The target is a DUF5659 domain-containing protein from the Microgenomates group.

Target sequence: MQNSDGESMKNIMPQEYKTKDLGESAALICKSARLLRLERQFDFFWFVFSDKKFCQKITDDYWYGELLVNAKSYQNALRTLKDRLFAQNQ

Starting nanobody, numbered sequentially along the chain: QVQLQESGGGLVQAGGSLRLSCAASAAGLTIDFMGWYRQAPGKERAAAAAALIDGSILAADSVKGRFTISRDNAKNTVYLQMNSLKPEDTAVYYCAALRFGGAVRLYWGQGTQVTVSS

Co-folded model of the target and the binder:
């Protein structure tokens, strides 16, 4: 029976998580989510992370206002993201 | 909507200096990042220097020590002082702005030509 998602057991690679929000992205980094790349879409950037399920748990807490992070780590994550944005243009 | 107006480009001999200015009109919007990118003929547009609203500075290794960026937040204006210019600095210099509210948004100026003769 063809399952509804169309994926076979041979394709068990984790799905990616994408967000346009800088603050959410910094929170994900603080929780050890892996930033894979930035993708440009016209005048916007997507921050692309591995492991969608892991990221969704963290981002749910972030948007609900319940996520706790180390303050220095959050500032460091923001700085890292700003450095990546600066270097991104082609 | 953010509009960027560059000025200060031109022709200069090697070893000389130029000062670029970029004024942003933003109608009450916060501009978190203002900076300069440059594109030499046949090359990708590459980052040169940027100033963030909090006073932080970013600069490419290729321009450190020679280019100085400064920002006047009250005027939404960024300045690039270019000293010890080399022929390889010849490029179109583009002002760029990023806003971090919601999605990260990128805005470009029209570009100003800098030509450094040997």
């Amino acid at each position: 029976m063809q399952n509804s998602d169309g994926e076979s057991m041979k394709n068990i690679m984790p799905q990616e998580y994408k967000t346009k929000d800088l603050g959410e992205s910094a929170a994900l980094i603080c929780k050890s989510a892996r930033l894979l790349r930035l993708e440009r879409q016209f005048d916007f950037f997507w921050f692309v992370f591995s492991d969608k399920k892991f990221c969704q748990k963290i981002t749910d807490d972030y948007w609900y206002g319940e996520l706790l992070v180390n303050a220095k780590s959050y500032q460091n994550a923001l700085r890292t993201l700003k450095d990546r944005l600066f270097a991104q243009n082609q | 909507q953010v509009q960027l107006q560059e000025s200060g480009g031109g022709l200069v001999q090697a070893g000389g200096s130029l000062r670029l200015s970029c004024a942003a009109s933003a109608a009450g919007l916060t501009i978190d990042f203002m900076g300069w990118y440059r594109q030499a003929p046949g090359k990708e547009r590459a980052a040169a220097a940027a100033a963030l609203i909090d006073g932080s500075i970013l600069a490419a290794d290729s321009v450190k020590g020679r280019f100085t960026i400064s920002r006047d937040n009250a005027k939404n204006t960024v300045y690039l002082q270019m000293n010890s210019l080399k022929p390889e600095d010849t490029a179109v210099y583009y002002c760029a702005a990023l806003r971090f509210g919601g999605a990260v948004r990128l805005y470009w100026g029209q570009g100003t030509q800098v030509t450094v003769s040997s």

All structures and binding effects described here are computed, not measured in a laboratory.

## Variant 1

What does L98F, in the binder's CDR3, do to the starting design?

Prediction: Affinity is expected to stay about the same. L98 only grazes the target's F45 and L85, whereas the larger ring rests against both, and binder R105 gains a salt bridge to target D43. These additions bring no clear benefit, so the starting design remains the incumbent.

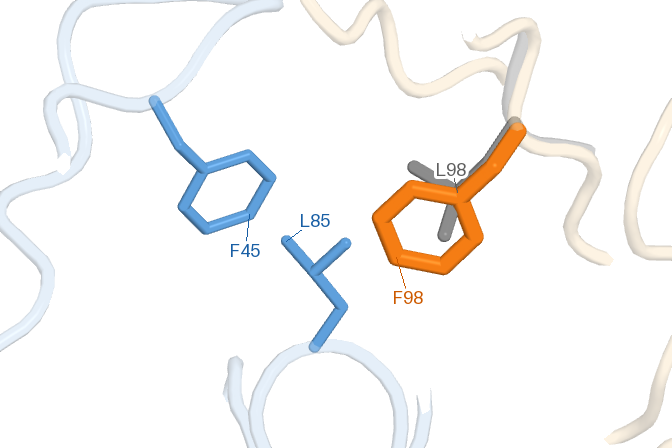
L98F is shown with target F45 and L85, with the old side chain in gray, the new one in orange and the target's residues in blue. Only one of the repeated predictions is pictured each time, with dashes for its possible hydrogen bonds; a bond that most other predictions lack is treated as absent in the text.

## Variant 2

How does the binder respond to F33K/L98S, in CDR1 and CDR3?

Prediction: Predicted affinity falls sharply, and the incumbent stays. The variant cannot be placed reliably on the target. F33 normally lies against target F86, with L98 near target F45 and L85. Charged and polar replacements probably suit these hydrophobic surroundings poorly, though neither mutation can be blamed individually.

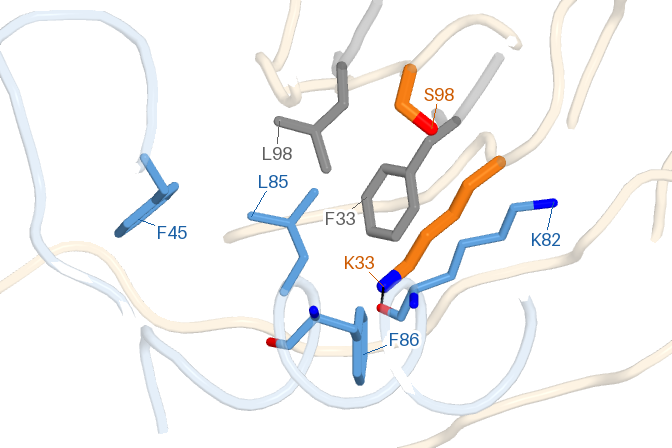
F33K/L98S is shown with target F45, K82, L85 and F86.

## Variant 3

What follows from F33M/I57R, in CDR1 and CDR2?

Prediction: The pair is predicted to strengthen binding and becomes the incumbent. Where F33 meets target F86, the flexible methionine lies against target K82, whose long hydrocarbon stem can accept a nonpolar partner. Neither isoleucine nor arginine at binder position 57 holds a steady contact. The contacts offer no clear explanation, and the credit belongs to the pair.

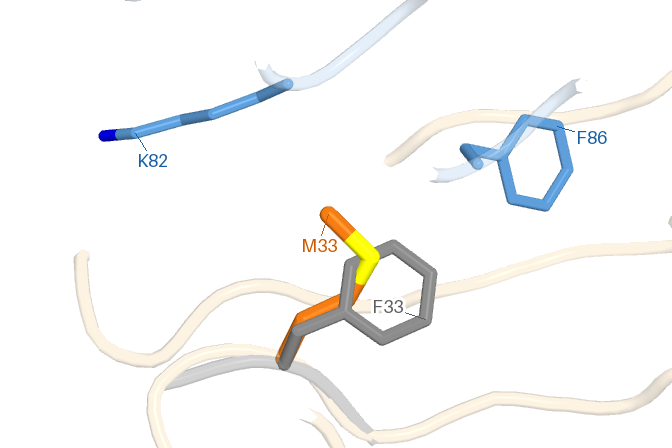
F33M is shown with target K82 and F86.

## Variant 4

What is the effect of L58F in CDR2?

Prediction: Predicted affinity is lower, so the incumbent keeps L58. Leucine sits against target F86, while phenylalanine also reaches R79, K82 and D83 on the same helix. Binder S56 and the backbone of R57 gain hydrogen bonds to target R79, but binder W108 loses contact with target Q90. The rigid ring may shift the binder unfavorably despite touching more of the target.

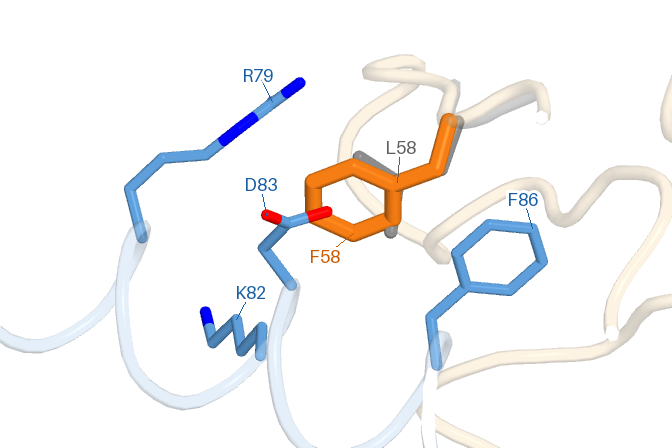
L58F is shown with target R79, K82, D83 and F86.

## Variant 5

How does L58V fare at the same position?

Prediction: This mutation is expected to reduce affinity greatly and is not kept. Valine touches target F86 just as leucine does, so the contacts alone do not explain the drop. A shorter side chain that branches next to the backbone may cover the aromatic ring less well.

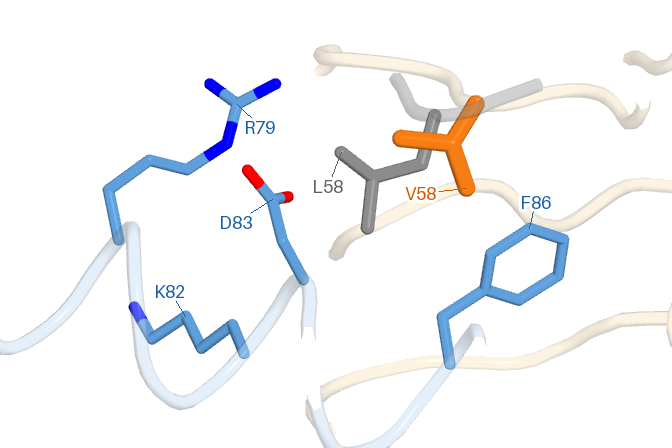
L58V is shown with target R79, K82, D83 and F86.

## Variant 6

What happens with A103P in CDR3?

Prediction: The mutation is predicted to be harmless but no improvement, and A103 stays. Both alanine and proline nestle against target K20 and F44, which suggests that either compact side chain fits. Neighboring binder V104 loses a backbone hydrogen bond with target F45, at no evident net cost.

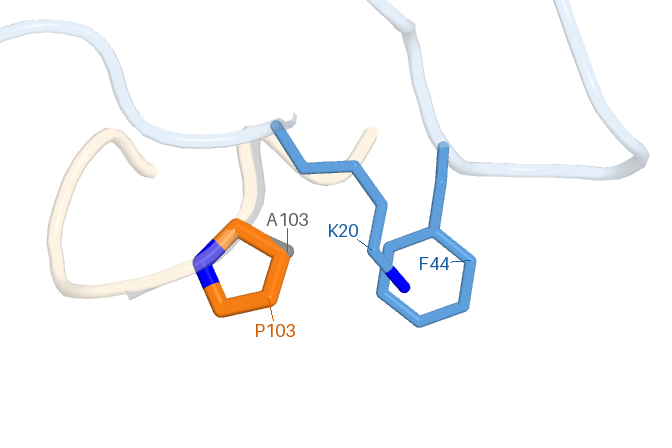
A103P is shown with target K20 and F44.

## Variant 7

What does L52V, in CDR2, do to binding?

Prediction: Predicted affinity falls steeply, and the incumbent is retained. L52 leans on target K82, whereas valine makes no lasting contact with the target. The likely reason is reach, since valine is one carbon shorter and may stop short of the lysine's nonpolar stem.

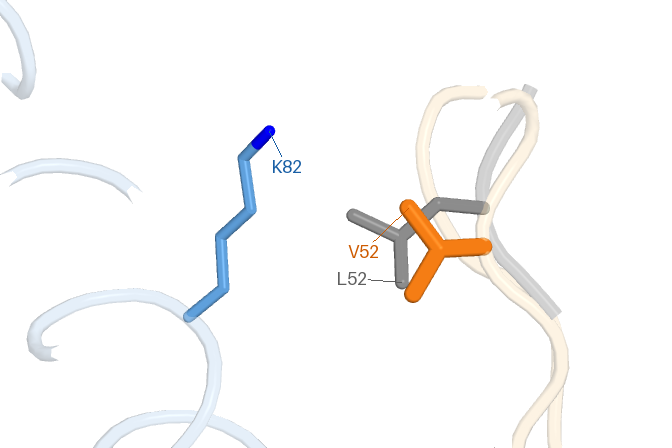
L52V is shown with target K82.

## Variant 8

How does L58D/R105Y/L106F, spanning CDR2 and CDR3, compare with the incumbent?

Prediction: The combination is predicted to be very harmful and is dropped. No dependable model of the complex emerges. In the incumbent, L58 covers target F86, R105 forms a salt bridge with target D43 and touches F44, and L106 lies against target F45 while bonding to D43 backbone to backbone. A carboxylate beside F86, the loss of the salt bridge and extra bulk at 106 could each contribute.

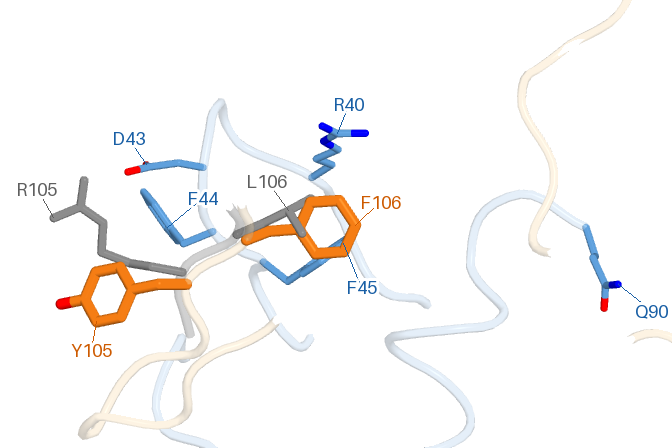
R105Y and L106F are shown with target R40, D43, F44, F45 and Q90.

## Variant 9

What comes of L52W/A103M, in CDR2 and CDR3?

Prediction: Predicted affinity is far lower, leaving the incumbent in place. The variant's position on the target is too uncertain to assign contacts. Both mutations enlarge residues that already touch the target, L52 at K82 and A103 at K20 and F44. Crowding is plausible at either site or both.

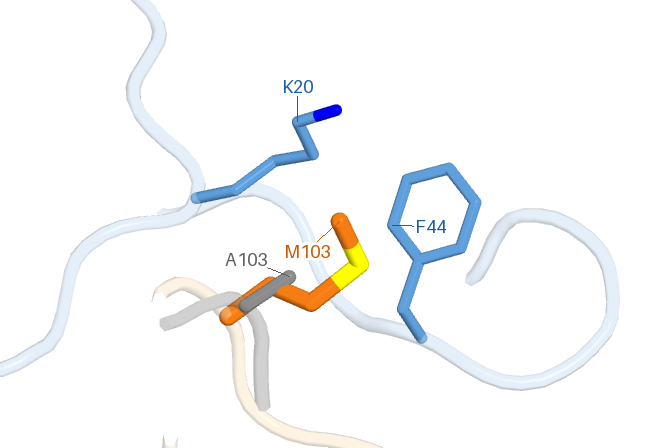
A103M is shown with target K20 and F44.

## Variant 10

What does L52F do on its own?

Prediction: Predicted affinity is essentially unchanged, and L52 stays. Phenylalanine preserves the contact with target K82. Binder D54 gains a salt bridge to that lysine, while binder L98 and L106 pick up target L85 and R40, respectively, without a net benefit. Alongside L52V, this suggests that position 52 needs enough length to reach K82 but gains little from an aromatic ring.

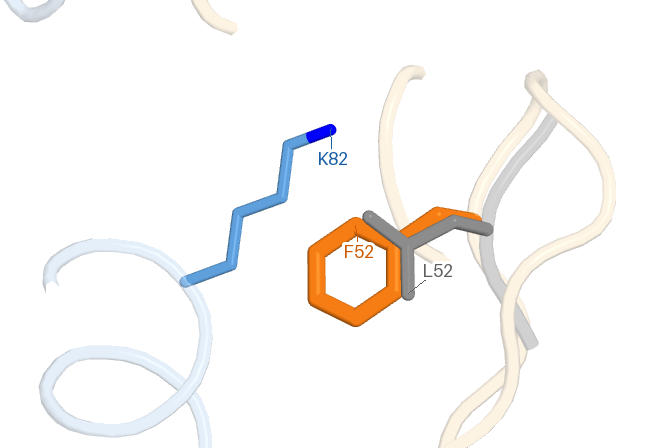
L52F is shown with target K82.

## Variant 11

How does L98F behave in the incumbent carrying F33M/I57R?

Prediction: Predicted affinity rises, and this variant becomes the incumbent. L98 here touches target F45, while phenylalanine spans both F45 and L85, plausibly filling hydrophobic space between the target's strand and helix. The ring has the same partners in variant 1, where it is neutral, so contacts do not explain the difference. Its value appears to depend on the rest of the binder.

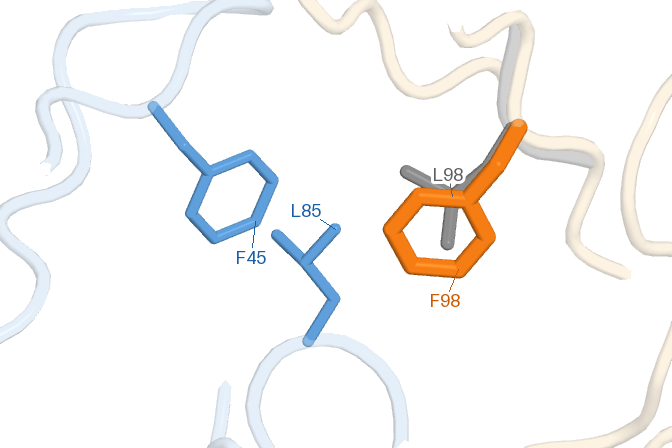
L98F is shown with target F45 and L85.

## Variant 12

What is the result of A59M in CDR2?

Prediction: Little change in affinity is expected, and the mutation is not adopted. Alanine and methionine both merely brush target F86. The extra length finds no new partner, suggesting that this position lies at the edge of the interface.

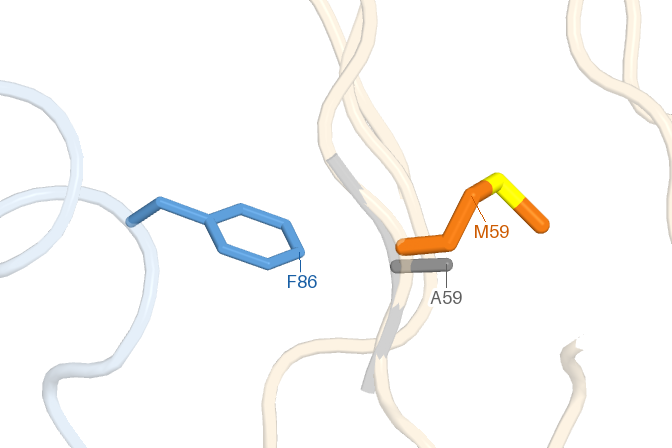
A59M is shown with target F86.

## Variant 13

What happens when A50N/L58I in CDR2 is combined with V104Y in CDR3?

Prediction: Together they are predicted to weaken binding severely, so the incumbent stands. The model yields no trustworthy binding arrangement. Binder A50 and L58 normally contact target F86, while V104 tucks against target F47 and L85 and shares a backbone hydrogen bond with K20. A polar amide, altered branching and a bulky ring could each disturb these hydrophobic contacts, but their effects cannot be separated.

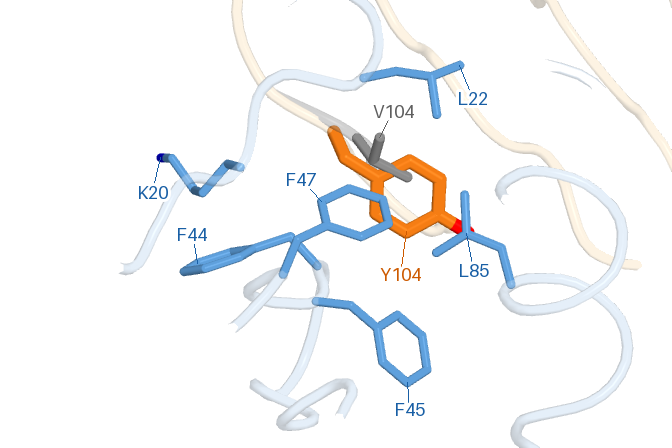
V104Y is shown with target K20, L22, F44, F45, F47 and L85.

## Variant 14

How does the binder fare with A59V?

Prediction: Predicted affinity holds about level, and A59 remains. Valine, like alanine, has only marginal contact with target F86. As with methionine, added hydrophobic bulk here seems to be tolerated without being useful.

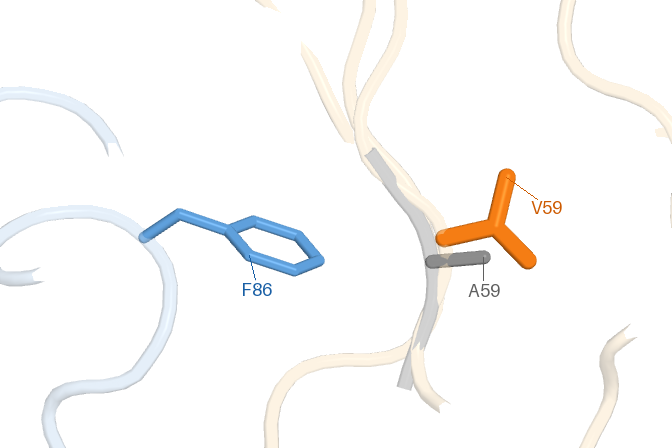
A59V is shown with target F86.

## Variant 15

What does L106F do as a single mutation in CDR3?

Prediction: It is predicted to weaken binding and is not carried forward. Phenylalanine keeps leucine's backbone hydrogen bond with target D43 and its contact with F45, and spreads onto R40, F42, D43 and F44. Meanwhile, binder Y37 and R45 lose their interactions with target Q90, and binder E44 loses target N89. The ring may gain its local contacts at the expense of the framework's hold on the target's C-terminal tail.

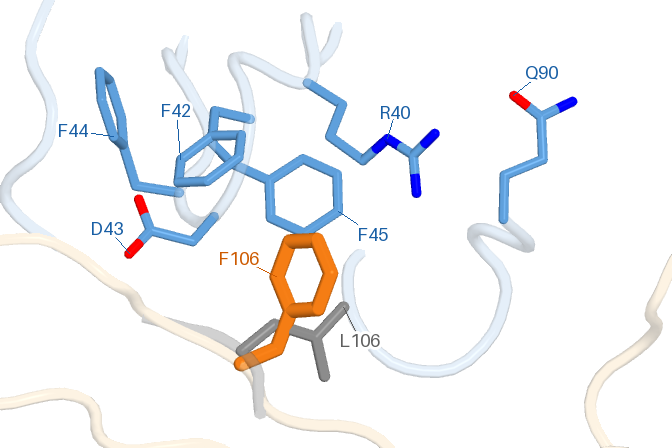
L106F is shown with target R40, F42, D43, F44, F45 and Q90.

## Variant 16

What effect does G102K have in CDR3?

Prediction: The mutation is expected to enhance affinity and enters the incumbent. Glycine skims target K20, D21 and L22, and lysine only skims K20 and D21. Binder A103 loses contact with target F44, and V104 loses its backbone hydrogen bond with target K20. These changes do not account for the gain. Replacing glycine may restrain the loop, or the positive charge may suit nearby D21, although no salt bridge appears.

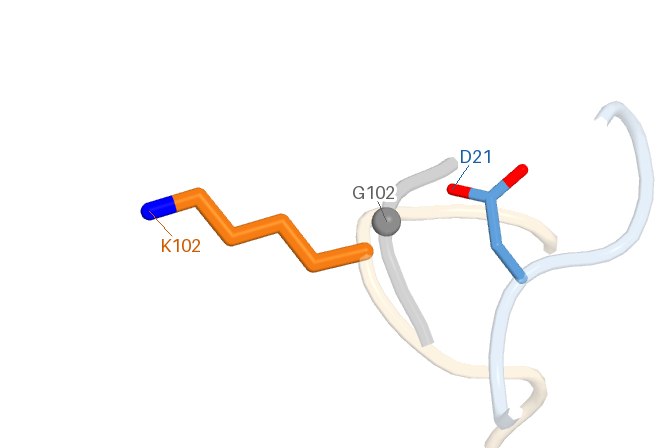
G102K is shown with target D21.

## Variant 17

How does L58M/K102S/L106K, across CDR2 and CDR3, compare?

Prediction: Predicted affinity is higher, and all three mutations pass into the incumbent. L58 here touches target D83 and F86, and methionine extends this to R79 and K82. Serine at 102 stays as loosely engaged with target K20 and D21 as lysine.

K106 retains leucine's backbone bond with target D43 and contact with F45. It adds a hydrogen bond from its backbone to target R40, touches Q90, and hydrogen bonds to the backbones of Q88 and Q90. Lysine's nonpolar stem and charged tip plausibly suit a site between an aromatic ring and a polar tail.

In the framework, binder Y37 and R45 give up target Q90. Y37 now lies against target F86, while binder E44 and R45 hydrogen bond to target N89. No single mutation can be credited with the gain.

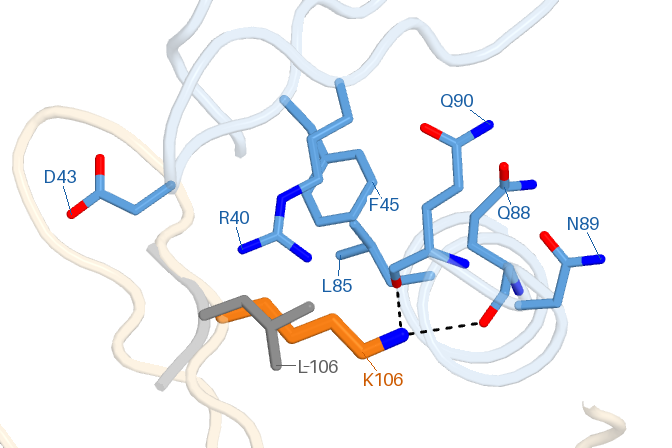
L106K is shown with target R40, D43, F45, L85, Q88, N89 and Q90.

## Variant 18

What results from A50P in CDR2 together with F98W/F100Y in CDR3?

Prediction: A large fall in affinity is predicted, and the incumbent is kept. Proline at 50 has only slight contact with target F86, which alanine meets directly. Tryptophan at 98 keeps target L85 and adds F86, while tyrosine at 100 keeps target L22 and K82.

Binder A51 and I53 gain target F86 and K82, respectively, but L52 loses K82, M58 loses R79, and binder R45 loses its hydrogen bond to target N89. This reshuffling suggests that CDR2 is displaced, perhaps by proline's constrained backbone or the larger ring at 98, though the cause is not isolated.

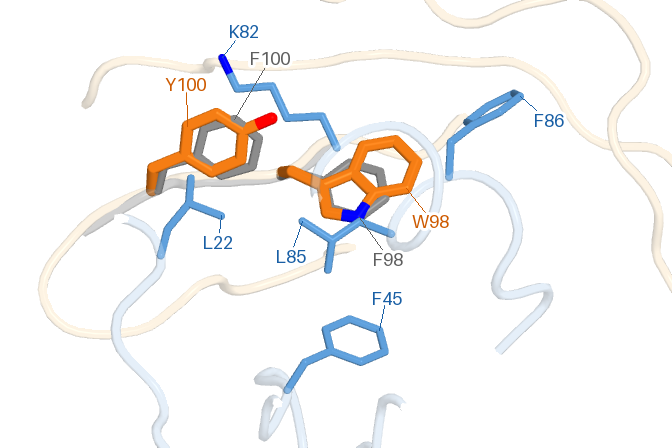
F98W/F100Y is shown with target L22, F45, K82, L85 and F86.

## What the target wants

The best design overall is variant 17. It carries F33M/I57R/L58M/L98F/G102S/L106K relative to the start, and its predicted affinity is much higher, with a confidently modelled interface.

Final sequence: QVQLQESGGGLVQAGGSLRLSCAASAAGLTIDMMGWYRQAPGKERAAAAAALIDGSRMAADSVKGRFTISRDNAKNTVYLQMNSLKPEDTAVYYCAAFRFGSAVRKYWGQGTQVTVSS

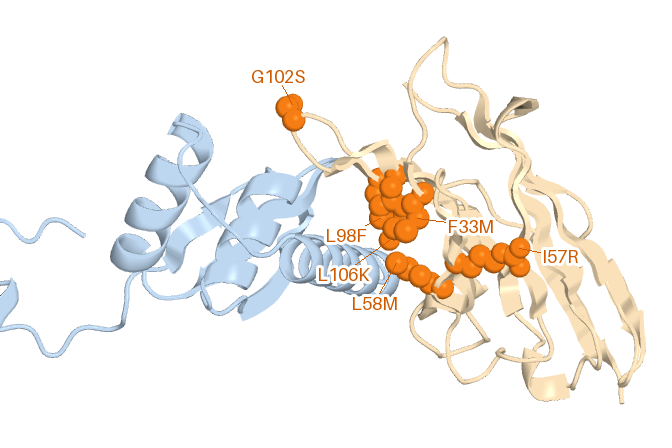
The whole final complex is shown with the target in pale blue, the binder in pale orange and the side chains that differ from the start as orange spheres.

The predictions favor a hydrophobic cradle around target F86, formed by binder M33, Y37, A47, A50 and M58, with Y37 also bonding to its backbone. Position 58 does best with leucine or, in combination, methionine. Position 52 needs the reach of leucine or phenylalanine to meet target K82.

In CDR3, the favored design has phenylalanine at 98 against target L85 and at 100 against L22 and K82. A compact residue at 103 meets target K20 and F44, and V104 sits against target F47 and L85. Polar interactions complete the interface: binder R105 pairs with target D43, K106 links the target's R40–F45 region to its tail, and binder E44 and R45 bond to target N89. Position 102 favors lysine over glycine and accepts serine in combination, while position 59 is indifferent to the nonpolar residues tried.

The predictions argue against valine at 52 or 58 and phenylalanine at 58 or 106, even though those rings touch more of the target. Less certainly, because the evidence comes from combined mutations, they discourage charged or polar side chains at the hydrophobic contacts with F86 and L85, proline at 50, tryptophan at 52 or 98, and bulky residues at 103 or 104.